Scientist: How does an antibody grip a face of β-strands where greasy side chains lie beside polar ones? It has to cover the first kind without leaving the second short of hydrogen bonds. That is the problem at this site on sporulation-control protein Spo0M, from Bacillales.

The target sequence is: MILRKYMSLLGVGSATIDLILPKETYYPGEFIEGIFMIKGGTVDQQIKRIECDLVMTDLTNGNEKVIDTTTILTSKLIQSEESDQLTFTFKLADYIPTSSDERSYRFKTRLTFNEGVESKDQDIIQIISK

The starting antibody Fv is: VH: QLQLQESGPGLVKPSETLTLTCTVSGGSVSGRNDLWVWIRQPPGKGLEWIGHIINKEVTGYNPSLKSRVTVSVDTSKNQFSLKLNSVAATDTALYYCARNDIRLAFGAFDIWGQGTLVTVSS VL: QSALTQPASVSGSPGQSITISCTGTSSNVGRPNSVSWYQQHPGKAPELMIYKVSERASGVSDRFSGSKSGNTASLTISGLQAEDEADYYCSSVDPNFRSVFGGGTKLTVL

A model of the two together, with the target as the first chain:
């Protein structure tokens, strides 16, 4: 118990988050739906928030830009070995540039606990024209 | 074509554990976009969502049943199961397994089994 | 966690239109794309008719339509036919991905 709590404060054995998207390809302006799956770690942890950024990467130079963010504020307790889920929704801007050889997109998810420890996930998407 | 079939006992004694199995055919229980769902319907009454499992390990349960219910997957048999502890007469119902394809919508049950009647009686 | 509220029964004559209501909360029915409708004939499993409030499932007649205003969803059946006589259930999902059904509505075709 004590060792596992100490390792959890360092991020070892912490709860994890995964974003499940039903598809990988979207149109500009589309309403994206998904599910955050949360799997408890080795100790109980109190969730503070979930942040999900849409990140664009300029593939010609590697620079990244956060296009938009959605945040869920919650005080849910995730018990050891417990699993849980939350709905994810995100509106793509109507005029967002499509994916190309020079431009890629991904969702970057961050689960923050009250203790300040974080768990992260990333999901690549393609934005295409109709 | 994906099909679901419930199996298990038709009669269970009070205080015992009910175990039901749903066999998936024409598809895989391991599909990452599929929620595998249990729903019940007491005689002459409406539908009640019991719970579901996604990605073989992440579960969600009806709060009124959470202390007694477990849903699990057996990939080797292409099945998912319901375990309901400490049953009572009020657990008598027609039990359905169902699928939610999240690509269609969340919380929309697009494929159902035929249902299996479970009676709790001494 | 109460079931969604539906009228216990509705009736109509062949060729008429009828509407079945489904009332929930801002945490379920009031959320975008969160309502589905099912038809259940006697002795049969339920069948998905409408999802995402207003989208018809594959093979469902365009006589079935769905809508929502605030926390109340509606299923409308136009050109009522004898085969439409069944029980109808709405369902919704909350932010914790928990599902809930309405109490059901028995549709009688006179």

Colleague: The structures and the effects of the edits all come from computation, not from experiment. Numbering runs sequentially along each chain and follows no antibody scheme. Each mutant is compared with the template, meaning the best design so far.

Scientist: What happens with light-chain proline 95 to glycine, in CDR-L3?

Colleague: It ranks worse. Neither the start nor this mutant has a reliable placement on the target, so contacts cannot explain the result. Glycine may loosen a loop that proline restrains.

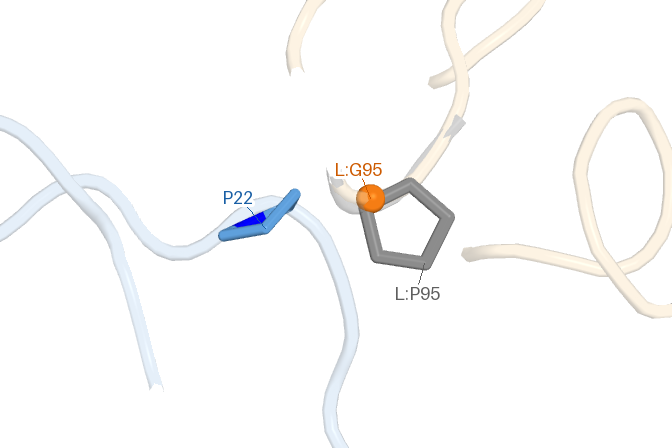
Light-chain proline 95 to glycine near target Pro22, with the old binder laid onto the new pose, the old side chain in gray, the new residue in orange and the target in blue. Here and below, any dashes link polar atoms that lie close in one sampled model; the discussion ignores those that don't recur across predictions.

Scientist: And heavy-chain phenylalanine 106 to lysine, in CDR-H3?

Colleague: That also ranks worse. A flexible, charged chain replaces a hydrophobic ring, but both poses are too uncertain to say what either touches.

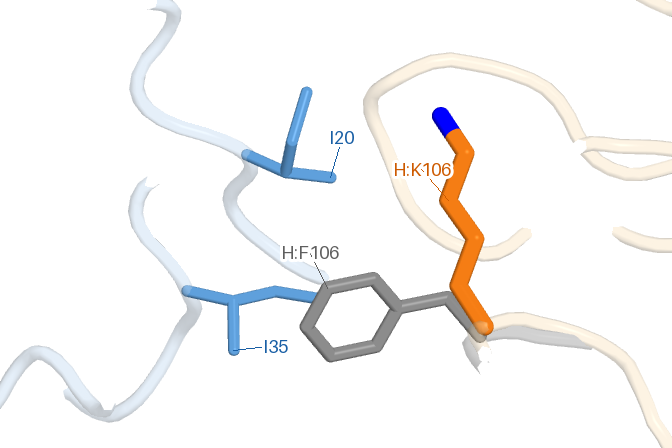
Heavy-chain phenylalanine 106 to lysine near target Ile20 and Ile35, with the old binder laid onto the new pose.

Scientist: What about heavy-chain asparagine 33 to histidine, in CDR-H1, together with heavy-chain glycine 60 to isoleucine, in CDR-H2?

Colleague: The pair is predicted to destabilize the complex. Both edits add bulk, but their effects cannot be separated, and the docking remains unresolved.

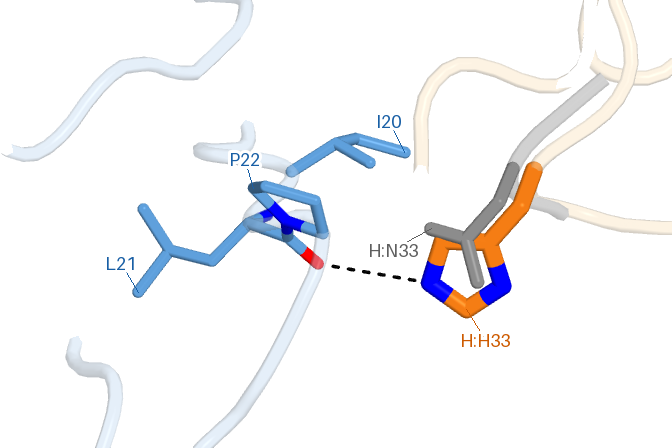
Heavy-chain asparagine 33 to histidine, with target Ile20, Leu21 and Pro22.

Scientist: How does light-chain arginine 31 to asparagine, in CDR-L1, fare?

Colleague: It ranks worse. The side chain loses reach and positive charge, though there are no trustworthy contacts to show whether either matters.

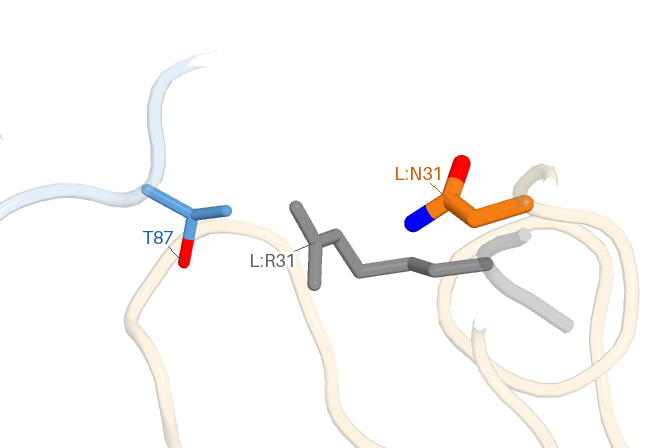
Light-chain arginine 31 to asparagine, with target Thr87.

Scientist: And heavy-chain phenylalanine 106 to arginine?

Colleague: This mutant ranks worse, so the start remains the template. Taken with lysine, it suggests that positive charge is unwelcome here, although the pose is again uncertain.

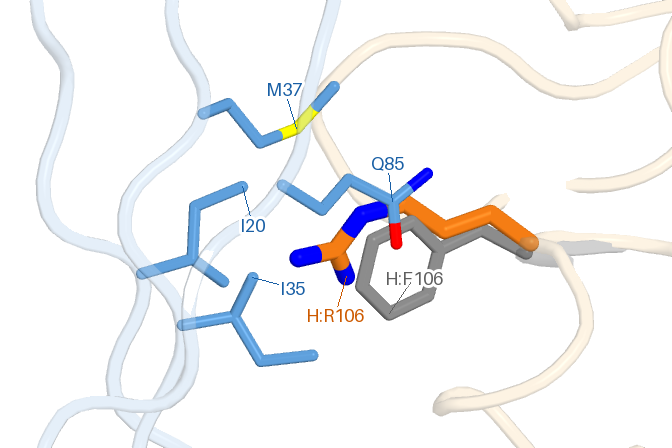
Heavy-chain phenylalanine 106 to arginine near target Ile20, Ile35, Met37 and Gln85, with the old binder laid onto the new pose.

Scientist: What does heavy-chain valine 58 to serine do in CDR-H2?

Colleague: It ranks far better and becomes the template. With valine the antibody has no dependable placement, and with serine it has one. Heavy-chain Ser58 rests against target Met37 and hydrogen-bonds to target Gln85 through both its backbone and its side chain. A small hydroxyl group probably suits this boundary between a greasy methionine and a polar amide, since valine's branched side chain cannot form hydrogen bonds.

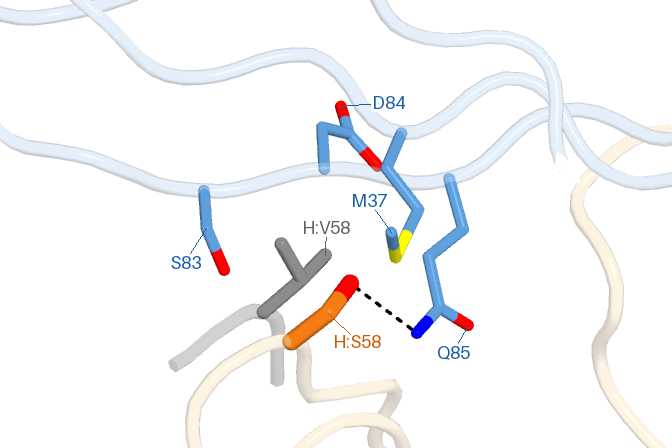
Heavy-chain valine 58 to serine, with target Met37, Ser83, Asp84 and Gln85.

Scientist: On that template, what about light-chain phenylalanine 97 to valine, in CDR-L3?

Colleague: It ranks about the same and is not carried forward. Phenylalanine lies against target Ile35, Gln85 and Thr87, and valine keeps those neighbours while adding Leu86. Elsewhere, heavy-chain Arg32 gains a salt bridge to target Asp18. However, heavy-chain Phe106 leaves target Pro22, and light-chain Asn96 loses its hydrogen bond to target Lys76. The gains and losses may simply cancel.

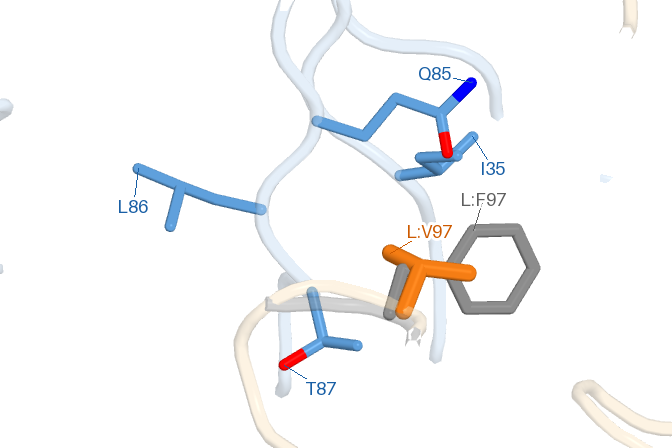
Light-chain phenylalanine 97 to valine, with target Ile35, Gln85, Leu86 and Thr87.

Scientist: And heavy-chain phenylalanine 106 to tyrosine?

Colleague: That is predicted to destabilize the complex greatly. Phenylalanine covers target Pro22, Glu33, Gly34 and Ile35, whereas the tyrosine mutant has no convincing pose. The only addition is a hydroxyl, which may lack room or a hydrogen-bonding partner there.

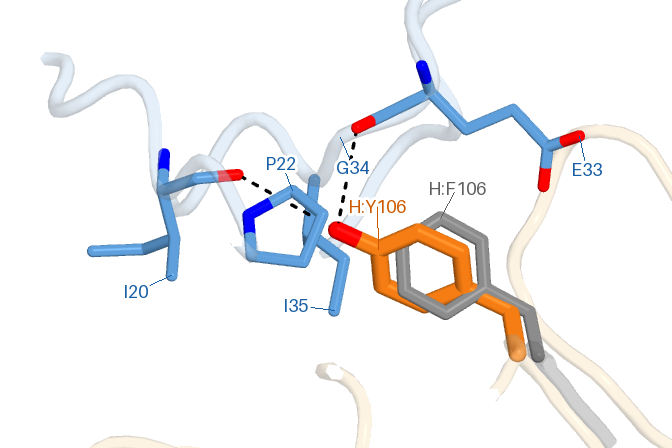
Heavy-chain phenylalanine 106 to tyrosine, with target Ile20, Pro22, Glu33, Gly34 and Ile35.

Scientist: What comes of heavy-chain serine 58 to lysine?

Colleague: It ranks far worse. Serine's fit against target Met37 and Gln85 gives way to an uncertain placement. A long, charged side chain probably cannot reproduce that close-range hydrogen bonding.

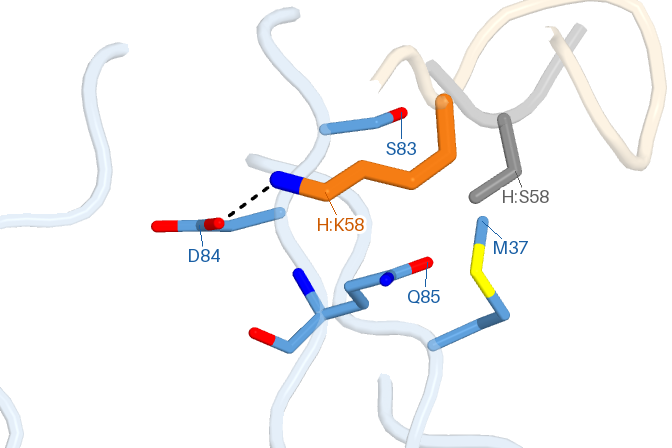
Heavy-chain serine 58 to lysine, with target Met37, Ser83, Asp84 and Gln85.

Scientist: How about heavy-chain isoleucine 102 to valine, in CDR-H3, with light-chain proline 32 to tyrosine, in CDR-L1?

Colleague: Together they rank far worse. In the template, heavy-chain Ile102 touches target Pro22 and light-chain Pro32 meets target Phe31, but the mutant cannot be placed reliably. Trimming the isoleucine could weaken its packing, and replacing the proline could reshape its loop. Neither edit can be blamed alone.

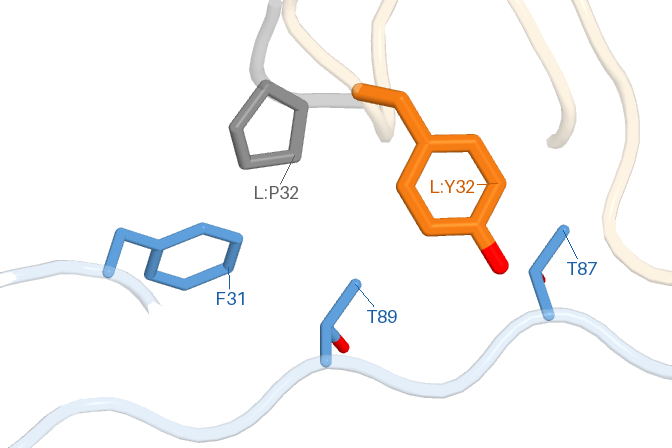
Light-chain proline 32 to tyrosine near target Phe31, Thr87 and Thr89, with the mutant laid onto the template's pose.

Scientist: What about heavy-chain phenylalanine 106 to leucine?

Colleague: This edit is predicted to stabilize the complex greatly, and it joins heavy-chain Ser58 in the template. Leucine keeps contact with target Gly34 and Ile35 while giving up Pro22 and Glu33, and light-chain Arg31 gains a hydrogen bond to target Thr89. Those contacts hardly explain so large a gain. Since lysine, arginine and tyrosine each rank below phenylalanine, a plausible reading is that this spot favors a purely nonpolar side chain, and that a smaller one lets the surrounding loops settle.

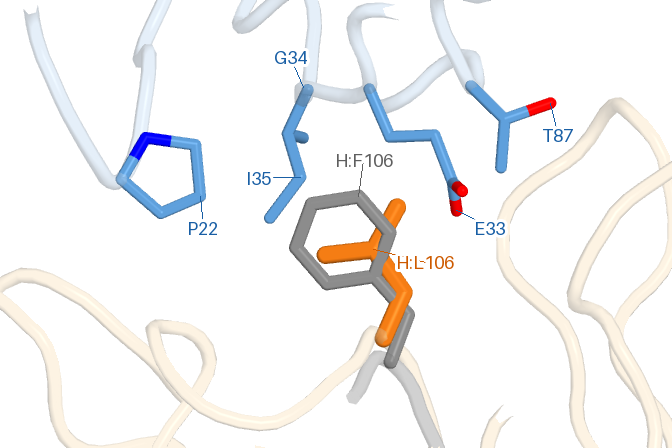
Heavy-chain phenylalanine 106 to leucine, with target Pro22, Glu33, Gly34, Ile35 and Thr87.

Scientist: And light-chain proline 32 to tryptophan?

Colleague: It ranks far worse. Proline sits against target Phe31, while tryptophan leaves the docking in doubt. This time the edit stands alone, suggesting that proline's compact shape or backbone restraint matters. The earlier mutant with tyrosine here fits that reading.

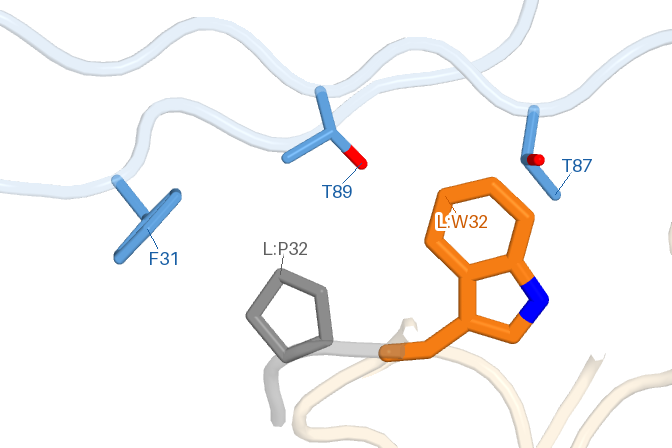
Light-chain proline 32 to tryptophan near target Phe31, Thr87 and Thr89, with the mutant laid onto the template's pose.

Scientist: How does heavy-chain serine 58 to arginine compare?

Colleague: A large destabilization of the complex is predicted. No credible pose remains to preserve serine's contacts with target Met37 and Gln85. Arginine can donate hydrogen bonds, so that ability alone seems insufficient. With valine and lysine also far behind, the position appears to need something both small and polar.

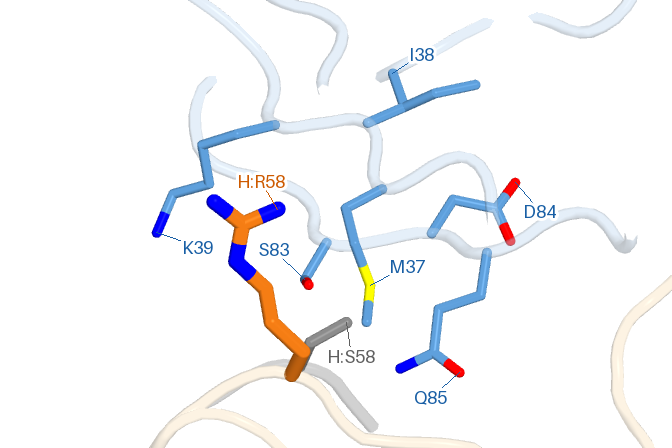
Heavy-chain serine 58 to arginine, with target Met37, Lys39, Asp84 and Gln85 among the residues drawn.

Scientist: What about heavy-chain arginine 103 to methionine, in CDR-H3, with light-chain proline 95 to leucine?

Colleague: The ranking is essentially unchanged, and the template stays. Methionine keeps arginine's contact with target Pro22 and also reaches Lys23. Leucine retains the backbone-to-backbone hydrogen bond with target Thr87 but loses proline's other bond to it. Around that threonine, light-chain Asp94 and Phe97 gain backbone hydrogen bonds, while light-chain Arg31 loses its bond and Phe97 its packing. These shifts may balance, though either edit could be masking the other.

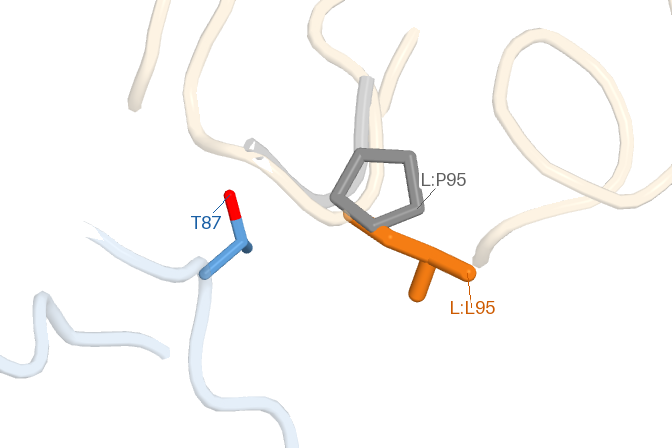
Light-chain proline 95 to leucine, with target Thr87.

Scientist: And heavy-chain glycine 60 to asparagine, with light-chain phenylalanine 97 to valine?

Colleague: This mutant ranks better, and both edits enter the template. Glycine only grazes target Gln85, whereas asparagine lies against it and forms a hydrogen bond, as neighbouring amides readily do. Valine again adds target Leu86 to the contacts with Ile35, Gln85 and Thr87.

Elsewhere, heavy-chain Arg32 gains a salt bridge to target Asp18, heavy-chain Asn33 bonds to the backbone of target Leu21, and heavy-chain Leu106 trades target Gly34 for Glu33. Light-chain Arg31 and Asn33 lose hydrogen bonds to target Thr89 and Glu33, respectively. Valine alone is neutral on an earlier template, which points toward asparagine, but the background differs and the gain may need both.

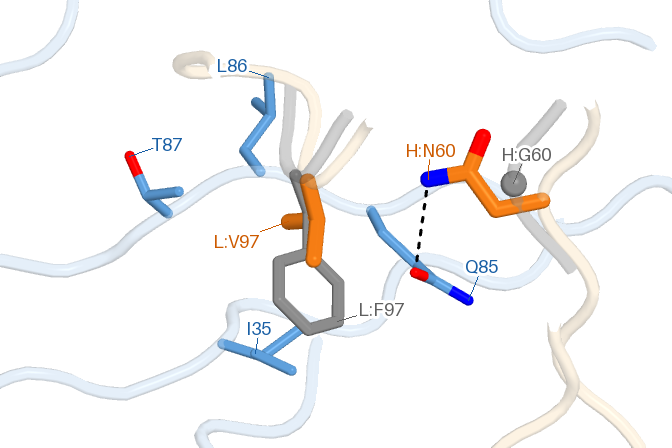
Light-chain phenylalanine 97 to valine and heavy-chain glycine 60 to asparagine, with target Ile35, Gln85, Leu86 and Thr87.

Scientist: Which design ranks best overall?

Colleague: The one carrying heavy-chain Ser58, Asn60 and Leu106 with light-chain Val97. It ranks far better than the start, and its interface is predicted with confidence.

Its sequence is: VH: QLQLQESGPGLVKPSETLTLTCTVSGGSVSGRNDLWVWIRQPPGKGLEWIGHIINKESTNYNPSLKSRVTVSVDTSKNQFSLKLNSVAATDTALYYCARNDIRLALGAFDIWGQGTLVTVSS VL: QSALTQPASVSGSPGQSITISCTGTSSNVGRPNSVSWYQQHPGKAPELMIYKVSERASGVSDRFSGSKSGNTASLTISGLQAEDEADYYCSSVDPNVRSVFGGGTKLTVL

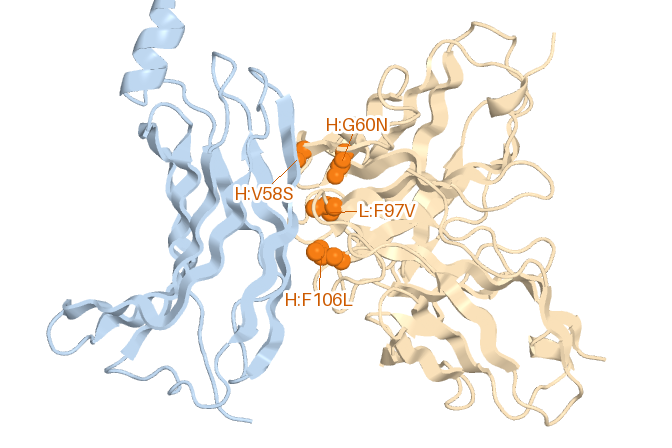
The whole final complex, with the target in pale blue, the binder in pale orange and the side chains that differ from the start as orange spheres.

Scientist: So what does this target want from a binder?

Colleague: The predictions favor compact polar side chains around target Gln85 and modest nonpolar ones over target Ile35. The clearest preferences are serine at heavy-chain position 58 and leucine at heavy-chain position 106. Heavy-chain Asn60 is favored in company with light-chain Val97, and light-chain Pro32 is worth keeping against target Phe31.

In the model, heavy-chain Ile102 and Arg103 also cover target Pro22, the backbone of light-chain Pro95 pairs with target Thr87, and heavy-chain Arg32 and Glu57 form salt bridges with target Asp18 and Lys39.

The predictions argue against valine or long, positively charged residues at heavy-chain position 58, positive charge or aromatic rings at heavy-chain position 106, and bulky aromatics at light-chain position 32. On this surface, they reward a close match of size and polarity over added bulk.